# Designing a minibinder for PhnG

The target is the phosphonate C-P lyase system protein PhnG, from Alicyclobacillus.

Target sequence: MDTRQRTKILSEISLRELQPWMVQVKRMADIQVIKPPQMGLVMMRAKESVEQEVFNAGEVLVSECAVMVDGQLGYGVITEKDLERVHALAVLDAIFHANNSKWEALQKELDAWLLEQEGQQDESWRRDFAKIQRSLVNFDLLEEVDND

Starting binder: GKRERKLEIEAEYRHNFPEQLRRSLGLEDEEELERLIEAARERIADHLFVILEEYAKFLARYAEENGYENVTAEVEVDPDTVRLRAEFTRRIR

The predicted pose of the binder on its target:
Amino acid sequence: MDTRQRTKILSEISLRELQPWMVQVKRMADIQVIKPPQMGLVMMRAKESVEQEVFNAGEVLVSECAVMVDGQLGYGVITEKDLERVHALAVLDAIFHANNSKWEALQKELDAWLLEQEGQQDESWRRDFAKIQRSLVNFDLLEEVDND
Amino acid sequence: GKRERKLEIEAEYRHNFPEQLRRSLGLEDEEELERLIEAARERIADHLFVILEEYAKFLARYAEENGYENVTAEVEVDPDTVRLRAEFTRRIR
Repeated sequence: MDTRQRTKILSEISLRELQPWMVQVKRMADIQVIKPPQMGLVMMRAKESVEQEVFNAGEVLVSECAVMVDGQLGYGVITEKDLERVHALAVLDAIFHANNSKWEALQKELDAWLLEQEGQQDESWRRDFAKIQRSLVNFDLLEEVDND
Repeated sequence: GKRERKLEIEAEYRHNFPEQLRRSLGLEDEEELERLIEAARERIADHLFVILEEYAKFLARYAEENGYENVTAEVEVDPDTVRLRAEFTRRIR
């Protein structure tokens, strides 16, 4: 499983399901917080060519976190407000990139588990798209007025 | 003359992570710090690429359903910014 596929699957998993893995990591190492769990925004802008107007097409709220585990950097970002879950994602990201043999068993167990979790739907993604789609619809309504 | 409407959408996330690493770790070894910054940049790019790629898929579907053509979408990674740029065109009457 490659890094981007793993990241996508992890971003869909609930905190309740991540917690047992977090307990195992905390028993094996200290977690140093580098960038505390915090909110961010992906800014979306649109420009149309007929009237040369620039406008905000939407904003996607994200949660972001970075940690260090056994000298290994871990990063997490998700498209919703969930500071505890993004911290867990950052920790597990660090574990997957660790080159220390003490993590090999956990890495294998987690990979197998993630393959079983693959295919869950992300409802937060649908909400974010709906906001973007509403902005785009308003833009299209202006175009319909120009169609003589 | 055909009239065309070009819609350009840009999504941008500014993370400022290199500065955060320097402040948080306080490393005096510039080589070690630079190595960590590069690793962080790669990780941030991978994570944000996943998010922005999903947006690009939604935008492409919107474009197709609404008669847009010539759809392009690209993700660009800079040291402290990840950016999606999408363009598509539709004839207007």

All structures and binding changes described here are computational predictions, not experimental observations.

## The binder's tail and second helix

Is changing the binder's Arg93 to His a help, a hindrance or neither?

Neither, by prediction, so the starting binder remains the working design. At the very end of the chain, Arg93 only grazes the target's Asp148, and histidine finds no lasting partner. There seems to be little here to lose.

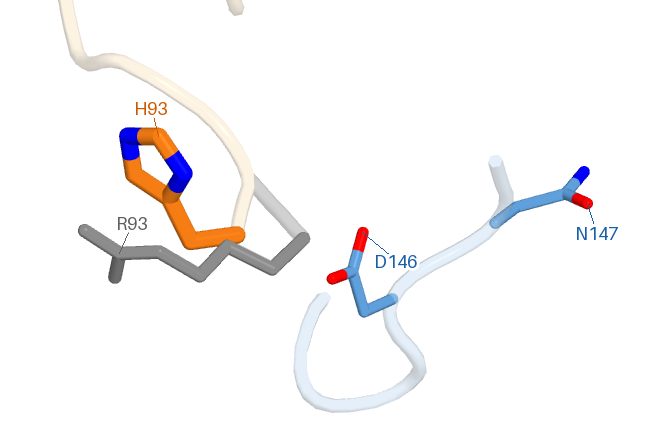
Arg93 to His near the target's Asp146 and Asn147, with the old side chain gray, the new one orange and target residues blue. These views use one predicted model apiece and draw its polar contacts as dashes; the description keeps to bonds found in a majority of the models.

How does Leu59 to Tyr fare against the working design?

It fares better in the prediction and becomes the working design. From the second helix, leucine hardly reaches the target's Phe129 and Leu136, whereas tyrosine rests against Met44 and Leu136. The binder's neighbouring Phe58 also gains the target's Ile132. The larger ring probably fills this hydrophobic space more fully, outweighing a few contacts lost along the binder's first strand.

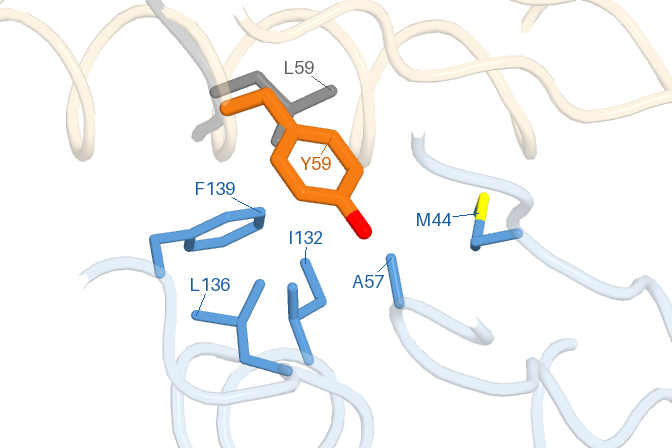
Leu59 to Tyr among the target's Met44, Ile132, Leu136 and Phe139.

Does pairing Glu10 to Asn with Tyr59 to Met help, hurt or change nothing?

It hurts predicted binding. Asn10, in the first strand, keeps the backbone hydrogen bond to the target's Arg45, but Met59 trades the target's Met44 and Leu136 for Phe139. Losing the ring is a plausible cause, though the two substitutions are not tested separately.

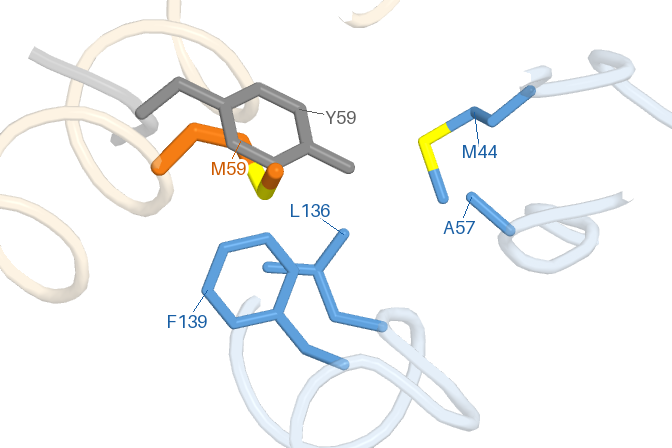
Tyr59 to Met beside the target's Met44, Leu136 and Phe139.

Does Arg61 to Glu weaken the interaction?

No, the modelled interaction is essentially unaffected, and the working design keeps arginine. Arg61 lies against the target's Phe129, while glutamate makes no persistent contact. Elsewhere, the binder's Arg5 gains a salt bridge to the target's Glu143. The Phe129 contact may be minor, or its loss may be offset.

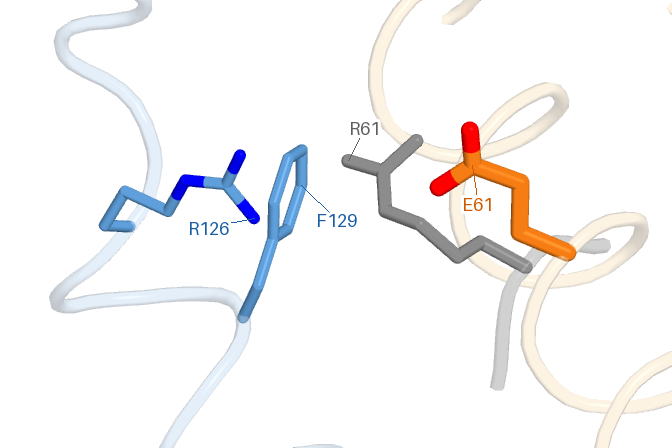
Arg61 to Glu near the target's Arg126 and Phe129.

How does Tyr55 to Arg alter recognition of the target?

Predicted recognition worsens. Tyr55, in the second helix, spans the target's Met44, Val60 and Ile132, and arginine retains only Val60. A flexible, charged side chain is probably a poor replacement for a ring among these nonpolar residues.

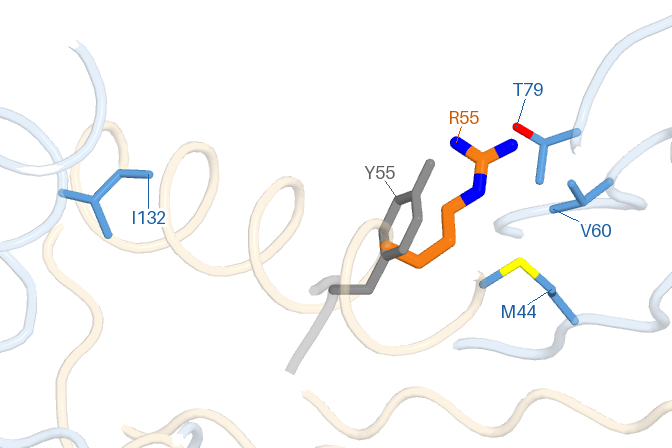
Tyr55 to Arg among the target's Met44, Val60 and Ile132.

What is the verdict on Tyr55 to Asn together with Tyr59 to Leu?

They are a predicted hindrance. The small, polar Asn55 holds only the target's Val60, and Leu59 meets Phe139 instead of Met44 and Leu136. Neither position now covers the target's Met44. Leucine is already the less favored residue at 59, so the share due to asparagine is unclear.

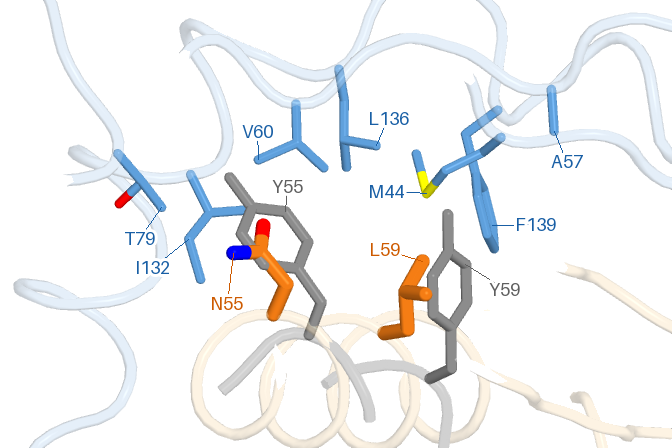
Tyr55 to Asn and Tyr59 to Leu with the target's Met44, Val60, Ile132, Leu136 and Phe139.

## Along both binder helices

How does Leu21 to Met compare with the working design?

It fares about equally in the prediction and is not kept. From the first helix, leucine brushes the target's Ile34 and Leu73, and methionine brushes only Ile34. Exchanging one lightly engaged hydrophobic side chain for another apparently matters little.

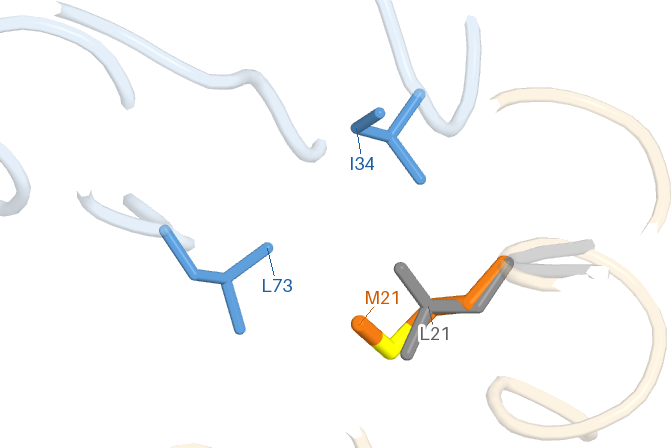
Leu21 to Met near the target's Ile34 and Leu73.

Are Glu10 to Asp and His47 to Asn, taken together, helpful, harmful or neutral?

They are computed to be neutral, and the working design stands. Asp10 preserves the backbone hydrogen bond to the target's Arg45. In the second helix, Asn47 makes the same hydrogen bonds as histidine, to the target's Thr7, Asp93 and the backbone of Tyr75, although it no longer leans on Thr3. This suggests that polar partnering matters more at 47 than the ring itself.

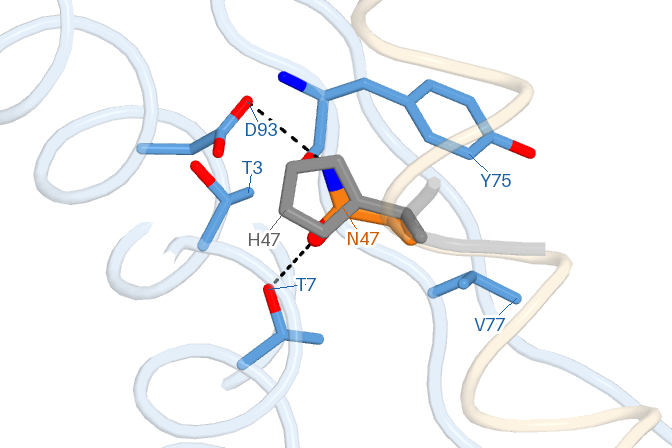
His47 to Asn among the target's Thr3, Thr7, Tyr75 and Asp93.

Does Phe58 to Tyr with Tyr59 to Pro weaken the interaction?

Yes, the pair weakens the predicted interaction. Phe58 nestles among the target's Phe129, Ile132, Gln133 and Leu136, but Tyr58 holds none of them steadily. Pro59 only skims the target's Met44, and the binder shifts on the target. Proline lacks the backbone hydrogen that a helix needs and may distort this stretch, so the added hydroxyl at 58 cannot be judged alone.

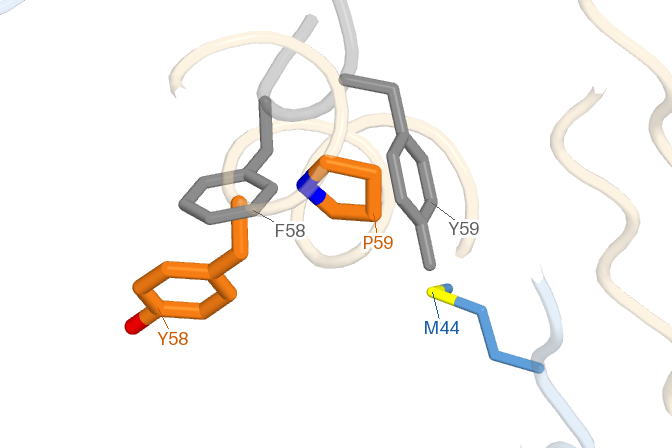
Phe58 to Tyr and Tyr59 to Pro near the target's Met44, with the old binder laid onto the new pose.

What does Tyr62 to Trp do to recognition?

Predicted recognition is about unchanged, so tyrosine stays. Further along the second helix, Tyr62 touches the target's Leu136 and Phe139. Tryptophan keeps Leu136 and exchanges Phe139 for Gln133 and Asp140, which looks like an even trade.

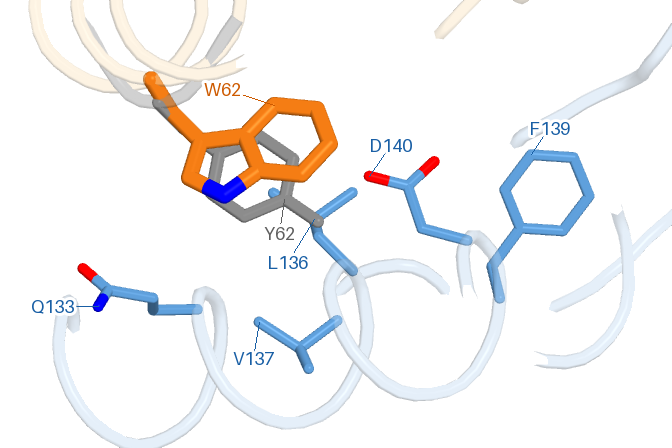
Tyr62 to Trp beside the target's Gln133, Leu136, Phe139 and Asp140.

## The first strand and other binder sites

Is Glu8 to Leu with Ala11 to Glu a help, a hindrance or neither?

The prediction makes it a hindrance. Both positions lie in the first strand, which pairs with a strand of the target. Leu8 keeps the backbone hydrogen bond to the target's Lys47 and also lies against that residue, while Glu11 touches the target's Met44 as alanine does. The contacts show no obvious cause. Placing a charge against methionine may be costly, as may removing one near lysine.

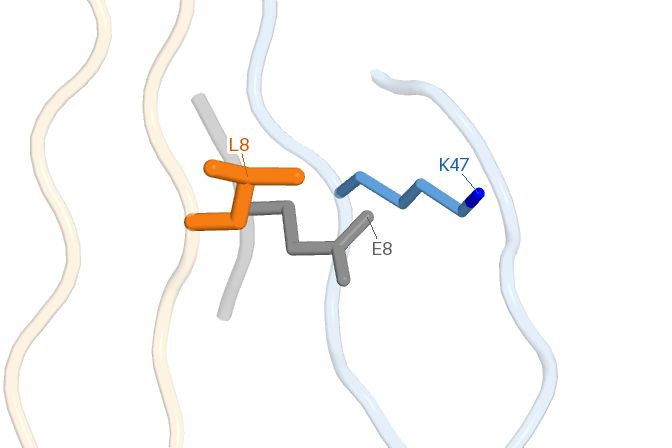
Glu8 to Leu beside the target's Lys47.

How does the design with Lys6 to Phe and Tyr68 to Phe fare?

It fares worse in the prediction. In the first strand, Phe6 retains the hydrogen bonds to the target's Ser49 and adds packing there. In a loop, Tyr68 has a faint contact with the target's Asp140, which phenylalanine loses. The binder's Arg5 also stops packing against the target's Glu48. These small changes do not clearly explain the result.

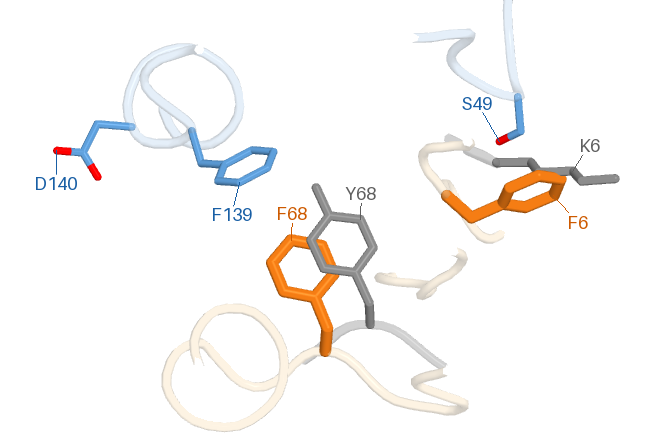
Lys6 to Phe and Tyr68 to Phe with the target's Ser49, Phe139 and Asp140.

How do Tyr13 to Lys and Ala39 to Glu rate as a pair?

They help predicted binding, and both enter the working design. In the first strand, Lys13 keeps tyrosine's contact with the target's Val42 and replaces its hydrogen bond to Glu64 with a salt bridge. In the second helix, Glu39 just reaches the target's Gln72, where alanine has no steady partner. The new charge pair is the likelier explanation, but neither substitution is tested alone.

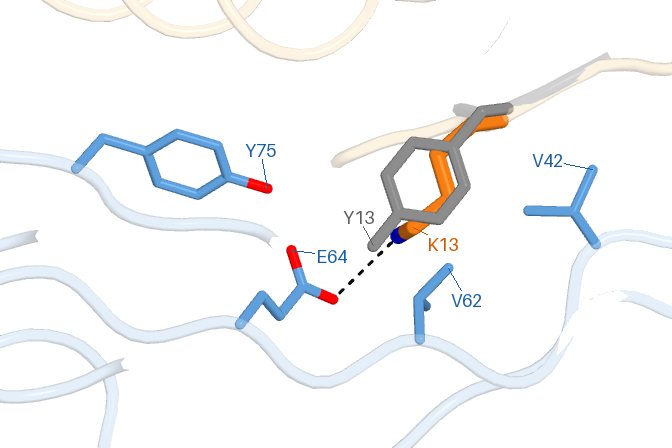
Tyr13 to Lys among the target's Val42, Val62, Glu64 and Tyr75.

Does Ala11 to Trp weaken the interaction?

Yes, it is predicted to. Alanine touches only the target's Met44, while tryptophan also reaches Val42 and Val60. Despite that wider contact, the bulky ring may crowd the space beside the paired strands. The binder's Glu54 also comes close to the target's like-charged Asp128. Both designs that enlarge position 11 fare worse, suggesting that it suits a small residue.

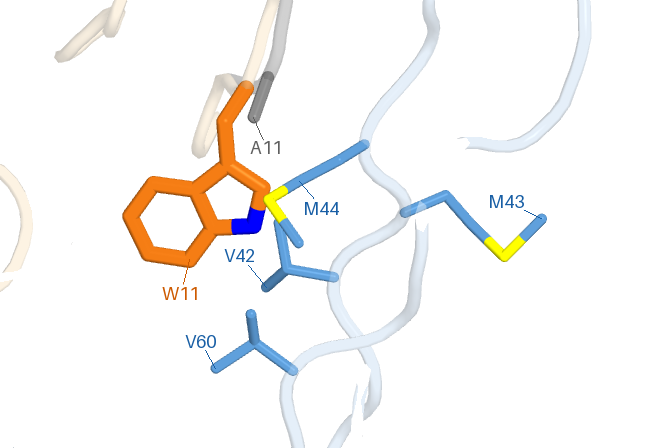
Ala11 to Trp against the target's Val42, Met44 and Val60.

How does Tyr55 to Leu change recognition?

Recognition worsens in the model. Leucine keeps the target's Met44 and Val60 and adds Val42 and Thr79, but loses Ile132. Arginine and asparagine lose that contact too, so hydrophobicity alone seems insufficient. Tyrosine's reach from the target's sheet to its helix may be what counts.

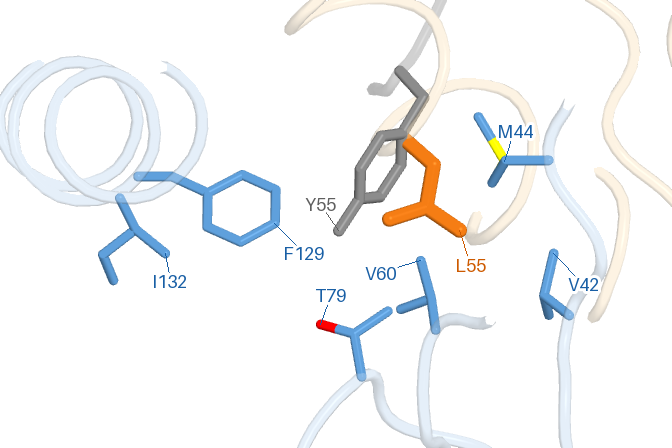
Tyr55 to Leu among the target's Val42, Met44, Val60, Thr79 and Ile132.

## The whole interface

The best design carries Leu59 to Tyr, Tyr13 to Lys and Ala39 to Glu. It is predicted to bind far better than the starting binder, with a confidently modelled interface.

Final binder: GKRERKLEIEAEKRHNFPEQLRRSLGLEDEEELERLIEEARERIADHLFVILEEYAKFYARYAEENGYENVTAEVEVDPDTVRLRAEFTRRIR

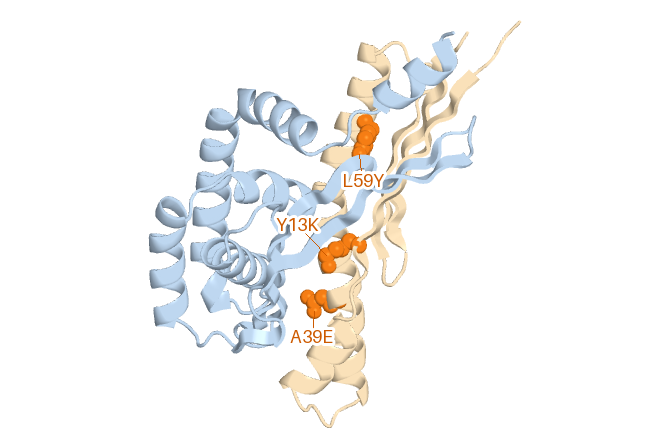
The final complex, with the target pale blue, the binder pale orange and side chains that differ from the start as orange spheres.

What does this target want from a binder?

The predictions favor aromatic side chains on the binder's second helix. Tyr55, Phe58 and Tyr59 together cover the target's hydrophobic surface of Met44, Val60, Phe129, Ile132, Leu136 and Phe139. Position 62 accepts tyrosine or tryptophan, while 47 suits histidine or asparagine, hydrogen bonding to the target's Thr7, Tyr75 and Asp93.

In the first strand, binder positions 6, 8 and 10 pair through the backbone with the target's Ser49, Lys47 and Arg45. The models favor alanine at 11 and lysine at 13, facing the target's Glu64, although lysine is tested only alongside Glu39. The binder's Phe17 and Leu25 on the target's Ile34, and salt bridges from its Arg43 and Asp46 to the target's Asp93 and Arg4, also carry the modelled interface but are never varied.

The substitutions tried at binder positions 21, 61 and 93 make little predicted difference. The predictions argue against bulk or charge at 11, proline within the second helix, and giving up the rings at 55 and 59.